The target was a PBS lyase HEAT domain protein repeat-containing protein from Euryarchaeota.

Target sequence: MTRRIDIDTMRRRRDIDGLVTALFEPEEIVRLTAVDALGSVGDERALEPLERLKFSDSDAGVRRAASFAHARVVGRLADRKSAEGRSRES

Starting sequence of the 65-residue minibinder: SLSKEAKELAERFMKQNKRAKETGDPADKAEAQRLFMALVRANIKAHREGNKEDVKYIKKVLNDG

Computed backbone of the complex, before any changes:
């Protein structure tokens, strides 16, 4: 039976825990797909896993993609905090 | 067979990535990263479609680039 990781469904449903789990799959293409998905929809749960992959994944493509995805998540979280703080202060 | 789209995208990435390394300019680096991620997504699509020629080529470019 061929194991299939359905990253597209996880992304669509915002299953962040599932996407983070996919970062540990042995095939680099699965890890790349999860990294790209977490860059799009990830939250604070993705920060440490992506940073770890950024420095330690065996595949150079995964490391570079993880660096970009981490920055996207950081920026998204910072934007949400700024918007929430402004709403409360007004 | 190797698609024209994959070849053209990879060539754009390789050229821009070299430029970014040479200039160190943040704008050049940002464009190289945008093209890198476009190539990552093309690789994901090629895997999904079973396009083995594109997969082999794109993976080499991503690892070399």
């Amino acid at each position: 039976m061929t194991r299939r990781i359905d990253i597209d469904t996880m992304r669509r449903r915002r299953d962040i825990d599932g996407l983070v789990t996919a970062l540990f799959e042995p095939e680099e293409i699965v890890r790349l797909t999860a990294v790209d998905a977490l860059g799009s929809v990830g939250d604070e749960r993705a920060l440490e896993p992506l940073e770890r992959l950024k420095f330690s994944d065996s595949d150079a493509g995964v490391r570079r993609a993880a660096s970009f995805a981490h920055a996207r998540v950081v920026g998204r979280l910072a934007d949400r905090k700024s918007a929430e703080g402004r709403s409360r202060e007004s | 067979s190797l698609s024209k789209e994959a070849k053209e995208l990879a060539e754009r990435f390789m050229k821009q990535n070299k430029r970014a390394k040479e200039t160190g300019d943040p704008a050049d680096k940002a464009e190289a990263q945008r093209l890198f991620m476009a190539l990552v997504r093309a690789n994901i699509k090629a895997h999904r479609e079973g396009n083995k020629e594109d997969v082999k080529y794109i993976k080499k470019v991503l690892n070399d680039g």

Every structure and outcome described here was a computed prediction, not a laboratory measurement.

## Trial 1: H47M

H47, on the binder's second helix, rested against target I29 and was replaced by methionine. The variant's predicted affinity seemed far lower than that of the starting design, which remained the incumbent, or best design so far. No reliable bound arrangement emerged. Methionine would ordinarily suit an isoleucine neighbour, so histidine's polarity or shape may have mattered more than hydrophobicity.

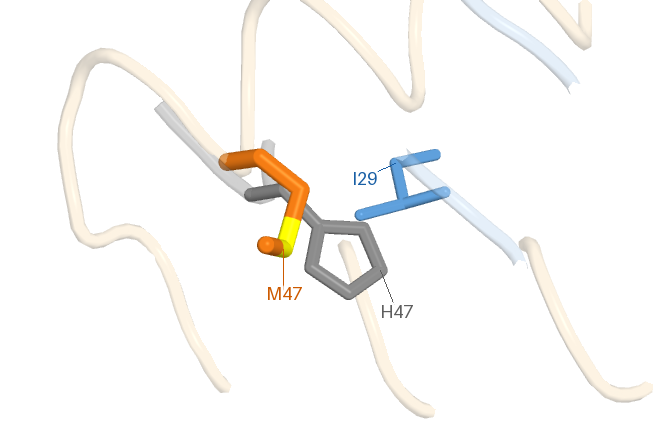
Binder substitution H47M beside target I29, with the old side chain in gray, the new one in orange and the target residue in blue. Only one of the repeated predictions is pictured each time, with dashes for its possible hydrogen bonds; a bond that most other predictions lack is treated as absent in the text.

## Trial 2: R48K

R48K exchanged one positive side chain for another on binder helix 2, where arginine formed a salt bridge with target D8. With lysine included, the binder was expected to track the incumbent closely, and the substitution was not adopted. K48 made the same bridge, suggesting that charge sufficed here without arginine's broad guanidinium group.

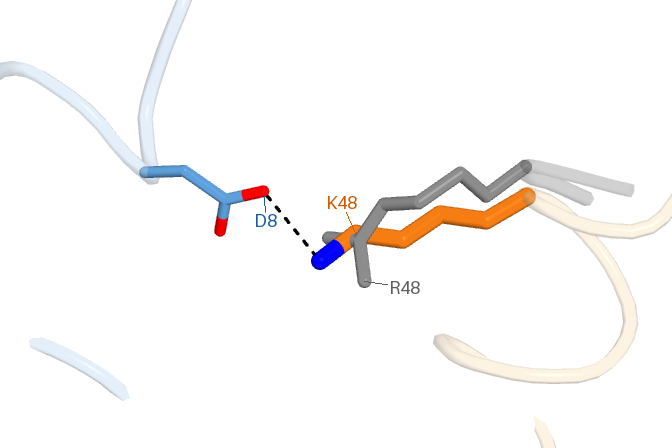
Binder substitution R48K beside target D8.

## Trial 3: Q33F, M37K and V40L

Three substitutions were made together on binder helix 2. Q33F replaced a glutamine that hydrogen-bonded to target R64 and touched F68, M37K a methionine lying against target D36, A65 and F68, and V40L a valine touching target L32. Carrying all three, the binder was predicted to be much weaker than the incumbent, which stayed in place.

The variant could not be positioned on the target with confidence. A charge in a partly nonpolar site, or extra bulk on either side of it, might have unseated the helix, but no single substitution could be blamed.

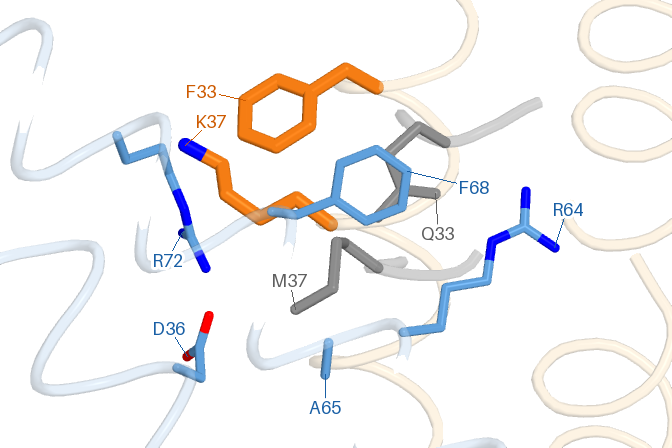
Binder substitutions M37K and Q33F with target D36, R64, A65, F68 and R72.

## Trial 4: N17D, R48K and G65N

N17D altered a residue on binder helix 1 that hydrogen-bonded to target R64, R48K revisited the salt bridge with target D8, and G65N replaced the terminal loop glycine, which only grazed target R64. The combination was computed to enhance affinity and became the incumbent.

D17 now formed a salt bridge with target R64, N65 made a backbone hydrogen bond to the same arginine, and K48 kept its bridge. Since R48K alone had been neutral, the gain plausibly arose around target R64, although the shares of N17D and G65N could not be separated.

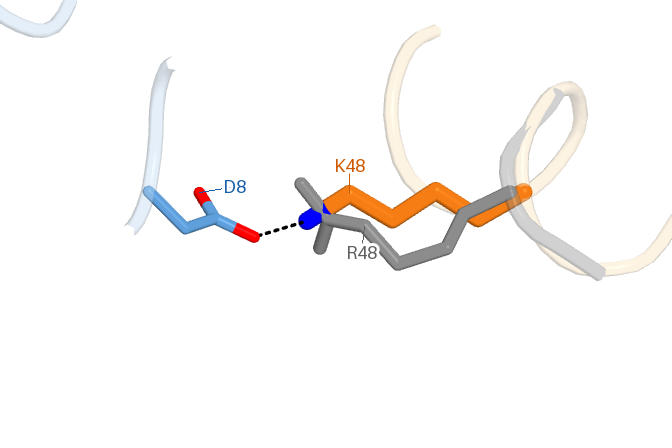
Binder substitution R48K, from the combined variant, beside target D8.

## Trial 5: H47M

H47M was made again, now in the new incumbent, where the binder's histidine still lay against target I29. After the substitution, the binder was predicted to hold far more loosely, and histidine was retained. Once more there was no dependable model of the complex. The substitutions just adopted had apparently done nothing to make methionine acceptable here.

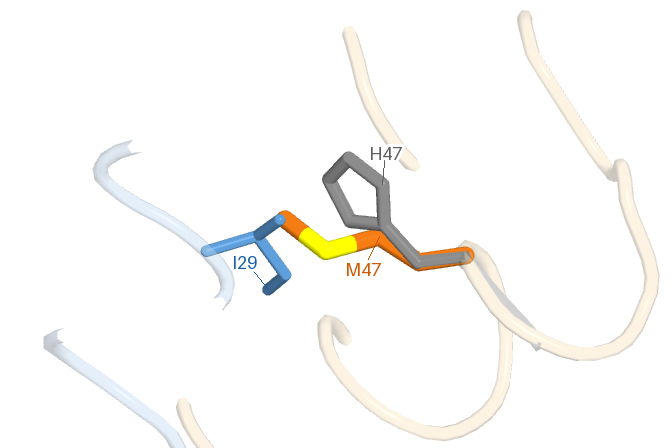
Binder substitution H47M beside target I29, with the variant laid onto the earlier design's pose.

## Trial 6: R41Y

R41Y put tyrosine on binder helix 2 in place of an arginine that leaned on target D36 and formed a salt bridge with it, while lying near the positive charge of target R72. The variant's modelled affinity appeared far lower than the incumbent's, and it was set aside.

Y41 still touched target D36, but the bridge was gone, as was the contact between binder M37 and that aspartate. Pairing with the acid was probably worth much more than any relief from repulsion by target R72.

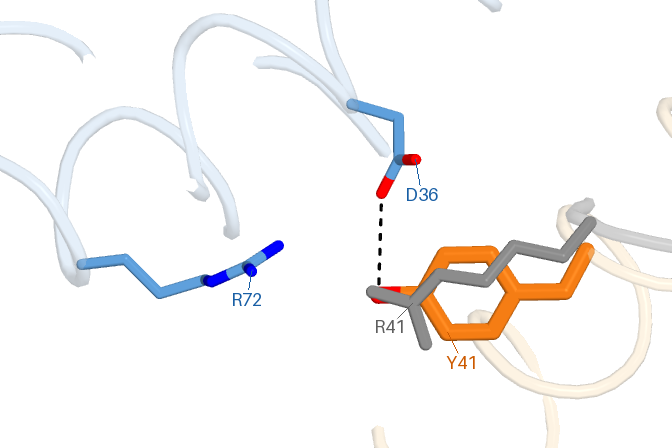
Binder substitution R41Y with target D36 and R72.

## Trial 7: M37L

M37L introduced a branched side chain on binder helix 2, where methionine lay across target D36, A65 and F68. With leucine present, the binder was expected to underperform the incumbent, so methionine stayed.

L37 only brushed target D36 and R72, and binder K21 came close to the like charge of target R64. Leucine, shorter and less flexible, seemed unable to follow the surface that methionine had covered.

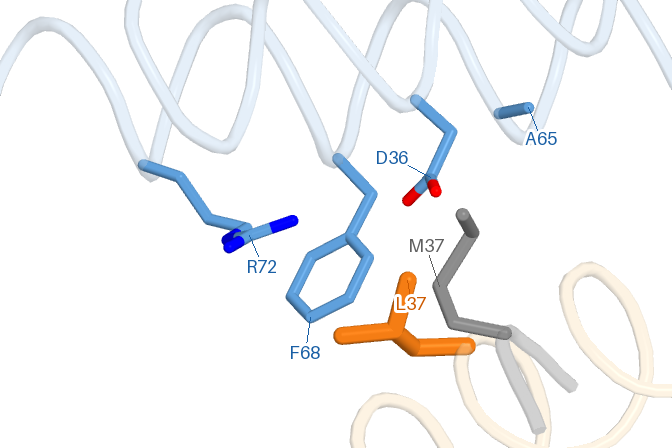
Binder substitution M37L with target D36, A65, F68 and R72.

## Trial 8: M37Y

M37Y replaced the same binder methionine, the neighbour of target D36, A65 and F68, with an aromatic residue. Carrying tyrosine, the binder was predicted to be much weaker than the incumbent and was not kept.

Y37 met target D36 and F68 but not A65, while binder K59 settled against target E28. These modest changes did not explain so large a loss. Together with the leucine result, it suggested that the site preferred a slender, pliable chain to a branch or a rigid ring.

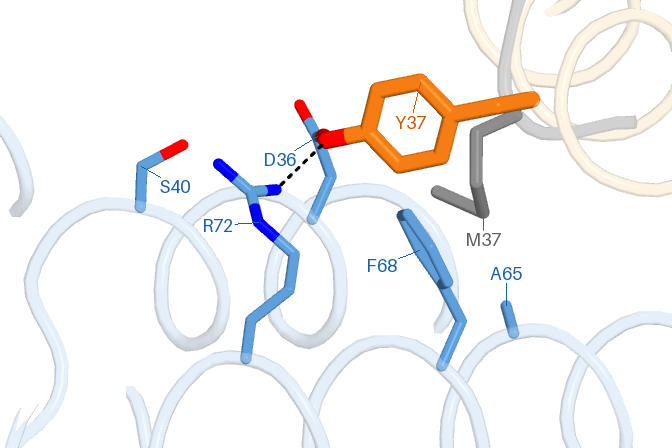
Binder substitution M37Y with target D36, S40, A65, F68 and R72.

## Trial 9: K59L

K59, on binder helix 3, formed a salt bridge with target E28 and was replaced by leucine. K59L was classed as affinity-enhancing in the prediction, and the variant became the incumbent.

L59 lay against target E28, and contacts shifted elsewhere. Binder N43 met target I29, binder I44 reached target D36, and binder N63 hydrogen-bonded to target E28. Meanwhile binder M37 drew away from target D36 and A65, and binder V40 from target L32. Salt bridges exposed to water often contribute little, and trading this one for nonpolar contact may have let the helices settle more favourably.

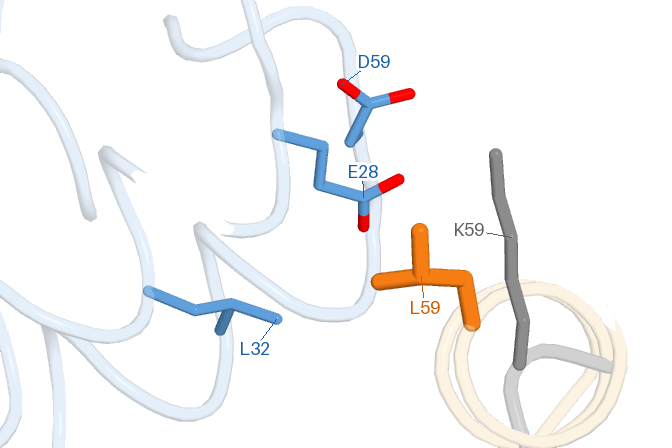
Binder substitution K59L with target E28, L32 and D59.

## Trial 10: H47V

H47V placed a small, branched hydrophobic residue where the binder's histidine touched target I29. After this substitution, binding was predicted to be looser, and the incumbent stood.

V47 still touched target I29. Binder M37 and R41 regained close contact with target D36 while binder I44 lost it, and binder V40 returned to target L32. These exchanges offered no clear explanation, but valine shared methionine's lack of a polar head, which hinted at a need for polarity.

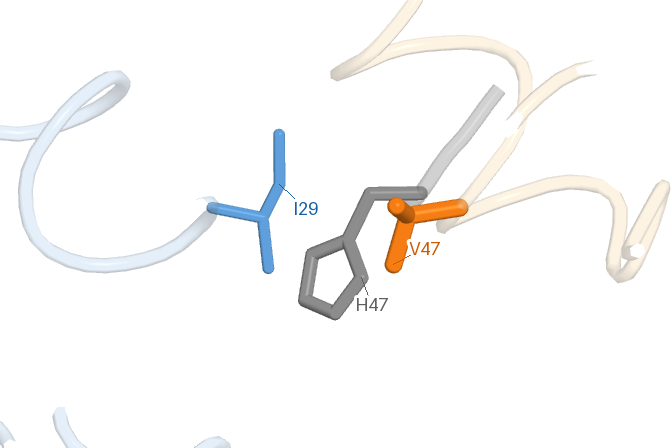
Binder substitution H47V beside target I29.

## Trial 11: R41K

R41K substituted lysine for the binder arginine that paired with target D36 near target R72. The variant's computed affinity seemed about the same as the incumbent's, and arginine was retained.

K41 kept the salt bridge and no longer lay close to target R72. Set beside the tyrosine result, this implied that a positive partner for the aspartate was the main requirement and that the nearby like charge cost little.

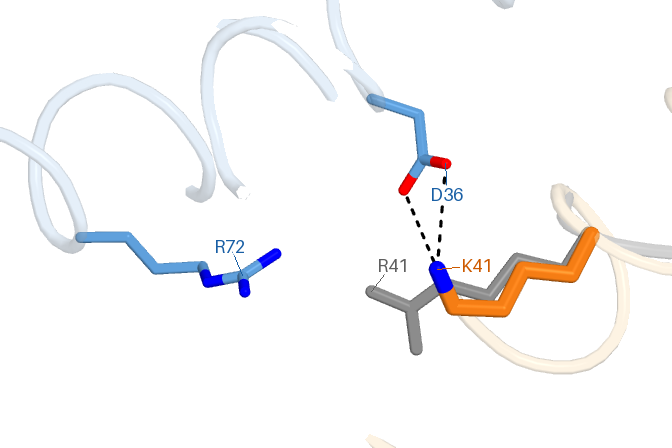
Binder substitution R41K with target D36 and R72.

## Trial 12: N43A

N43A trimmed an asparagine on binder helix 2 that rested on target I29. With alanine included, the variant was expected to outbind the incumbent, and it took that place.

A43 scarcely reached target I29, but binder L59 now lay against that isoleucine. Binder V40 also closed on target L32, and binder R41 on target D36. Removing the amide probably made room for the neighbours to fit more snugly, and alanine's preference for helices may have helped.

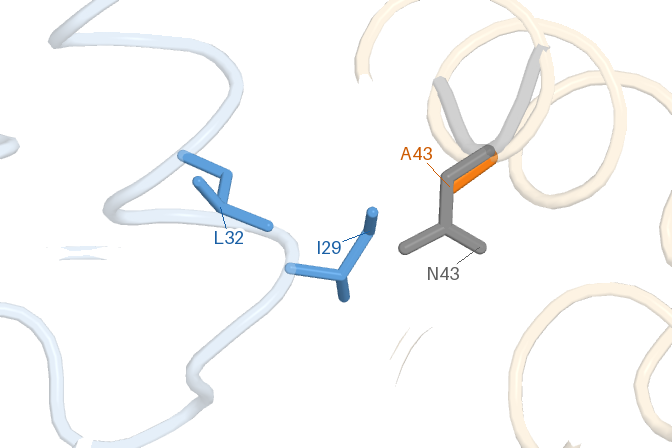
Binder substitution N43A with target I29 and L32.

## Trial 13: N63M

N63, on binder helix 3, hydrogen-bonded to target E28 and to the backbone of target G61, and was changed to methionine. Carrying N63M, the binder was predicted to be weaker than the incumbent and was dropped.

M63 made only glancing contact with target E28, D59, A60 and G61. A thioether cannot donate hydrogen bonds as an amide does, and it apparently found too little packing to compensate.

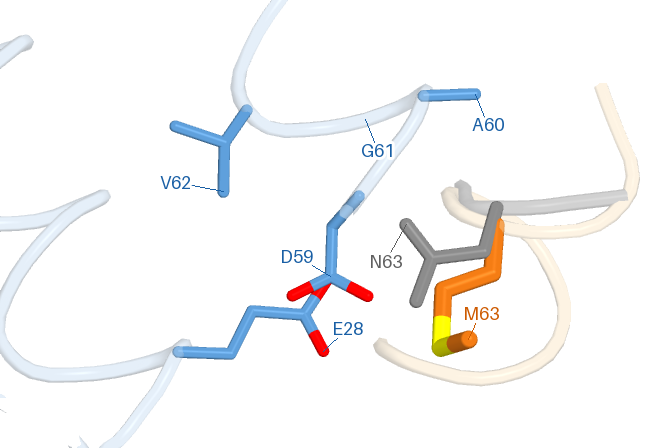
Binder substitution N63M with target E28, D59, A60, G61 and V62.

## Trial 14: F36W, R41F and L59Y

F36W enlarged a ring on binder helix 2 that covered target G61, R64, A65 and F68. Alongside it, R41F replaced the charged partner of target D36, and L59Y replaced the helix 3 leucine touching target E28 and I29. The combination was computed to lower affinity greatly, leaving the incumbent unchanged.

W36 kept the old contacts except that with target F68, and F41 found no lasting partner. Y59 touched target E28, L32 and D59, hydrogen-bonding to the last. Binder F13 and D17 lost their hold on target R64, and binder N63 lost its bond to target E28. Given R41Y, the missing charge at binder position 41 was a likely contributor, though this trial did not isolate it.

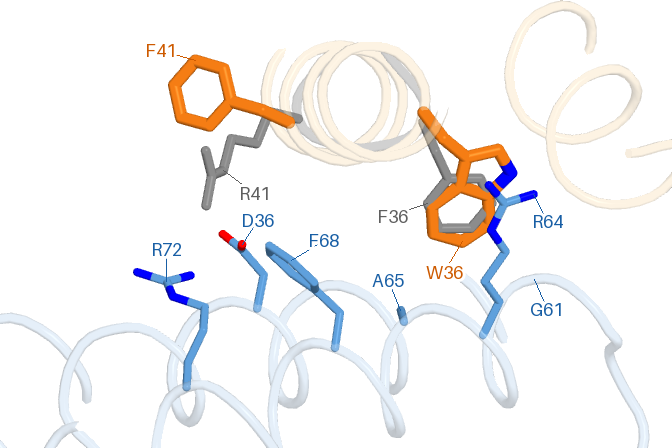
Binder substitutions F36W and R41F with target D36, G61, R64, A65, F68 and R72.

## Trial 15: L62V

L62V shortened a leucine on binder helix 3 that only skimmed target L32, A60 and G61. Afterwards the binder was predicted to bind much as before, and leucine stayed. V62 sat against target G61, and binder M37 regained target A65. The added contacts brought no evident benefit, suggesting a peripheral position that accepted either aliphatic residue.

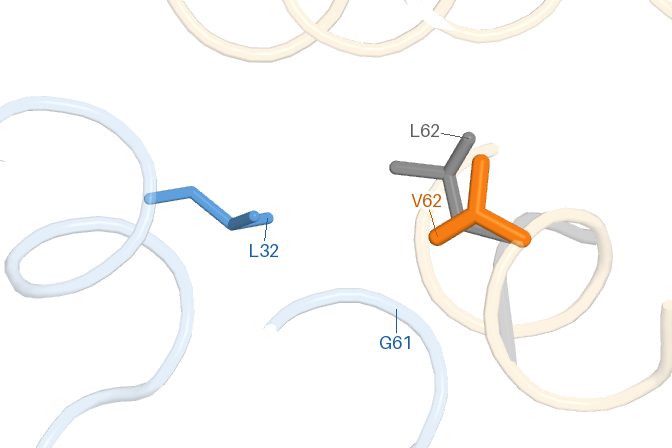
Binder substitution L62V with target L32 and G61.

## Trial 16: H47N

H47N exchanged the binder histidine beside target I29 for a small amide. The variant's predicted affinity appeared to match the incumbent's, and it was not carried forward.

N47 maintained the contact with target I29. Valine had done so too yet fared worse, so that contact alone could not account for the preference. A compact polar side chain seemed the best description of what this position favoured.

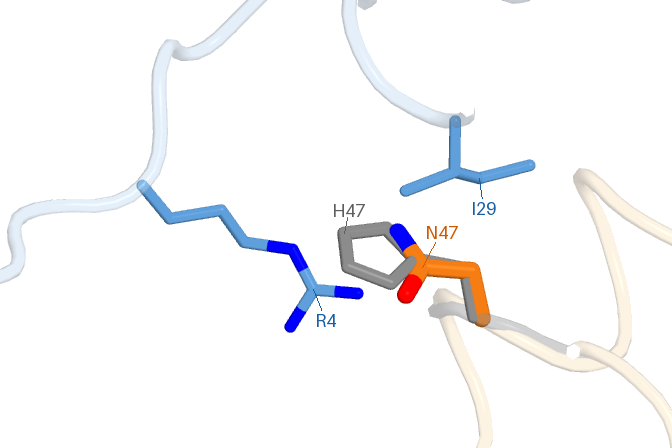
Binder substitution H47N with target R4 and I29.

## Trial 17: F36W

F36W was now made alone, at the binder phenylalanine spanning target G61, R64, A65 and F68. With tryptophan present, the binder was expected to keep level with the incumbent, which was retained.

W36 covered target G61, R64 and A65 but not F68. Target R64 also lost its contact with binder F13 and its salt bridge with binder D17. Either the larger ring compensated or those interactions contributed little. The result pointed to R41F, L59Y or a combined effect as the source of the loss in trial 14.

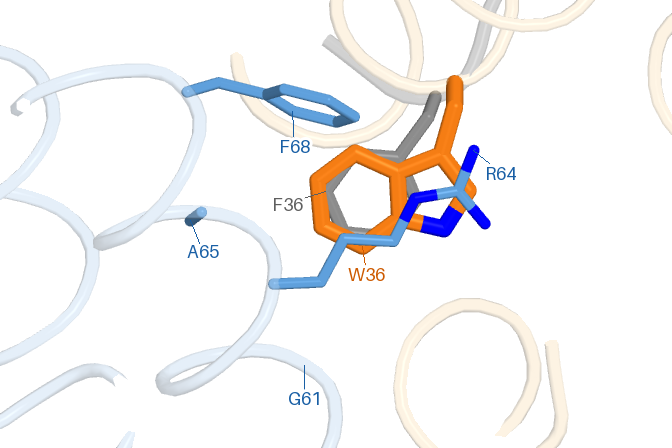
Binder substitution F36W with target G61, R64, A65 and F68.

## Trial 18: N63Y

N63Y put a bulky ring in place of the binder amide that hydrogen-bonded to target E28 and the backbone of target G61. Carrying it, the binder was predicted to be far weaker than the incumbent, and asparagine remained.

Y63 made neither bond and merely grazed target D59 and A60. Binder V55 also parted from target I29, and binder N65 lost its backbone hydrogen bond to target R64. This wider disturbance may explain why tyrosine cost more than methionine.

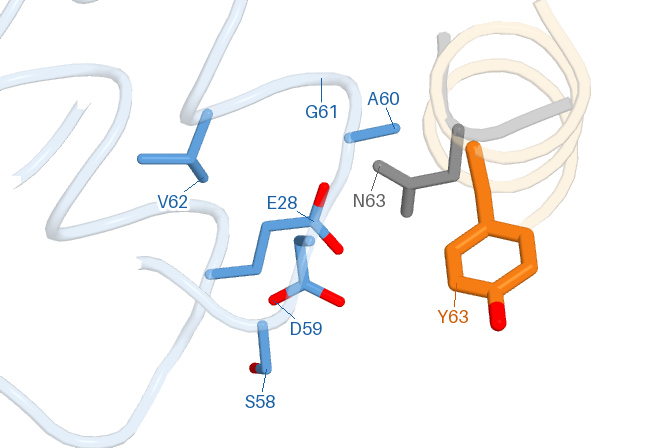
Binder substitution N63Y with target E28, S58, D59, A60, G61 and V62.

## The final design and the target's preferences

The best design overall was the incumbent from trial 12, carrying N17D, N43A, R48K, K59L and G65N. It was predicted to bind far better than the starting design, through a confidently modelled interface.

Final sequence: SLSKEAKELAERFMKQDKRAKETGDPADKAEAQRLFMALVRAAIKAHKEGNKEDVKYILKVLNDN

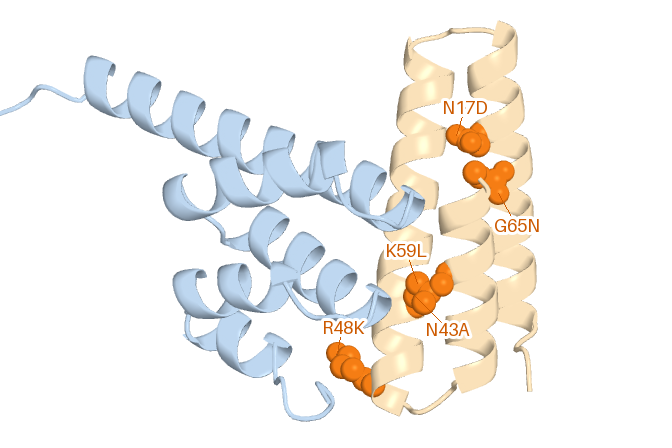
The whole final complex, with the target in pale blue, the binder in pale orange and the side chains that differ from the start as orange spheres.

The predictions favoured a binder whose second helix laid a nonpolar strip along the target. This comprised an aromatic ring at position 36 over target G61, R64 and A65, a flexible methionine at 37 against target F68, and binder V40 and I44 against target L32 and T33. Beside the strip, they preferred alanine to asparagine at binder position 43, and a compact polar residue, histidine or asparagine, at 47. Either arginine or lysine served at binder positions 41 and 48, opposite target D36 and D8 respectively.

On binder helix 3, they favoured leucine over lysine at 59, against target E28 and I29, and a hydrogen-bonding asparagine at 63. Binder D17 and N65 both engaged target R64, but their benefit was seen only in combination. The binder changes to avoid, by these predictions, were an uncharged aromatic residue at 41, leucine or tyrosine at 37, methionine or valine at 47, and a larger, less polar side chain at 63.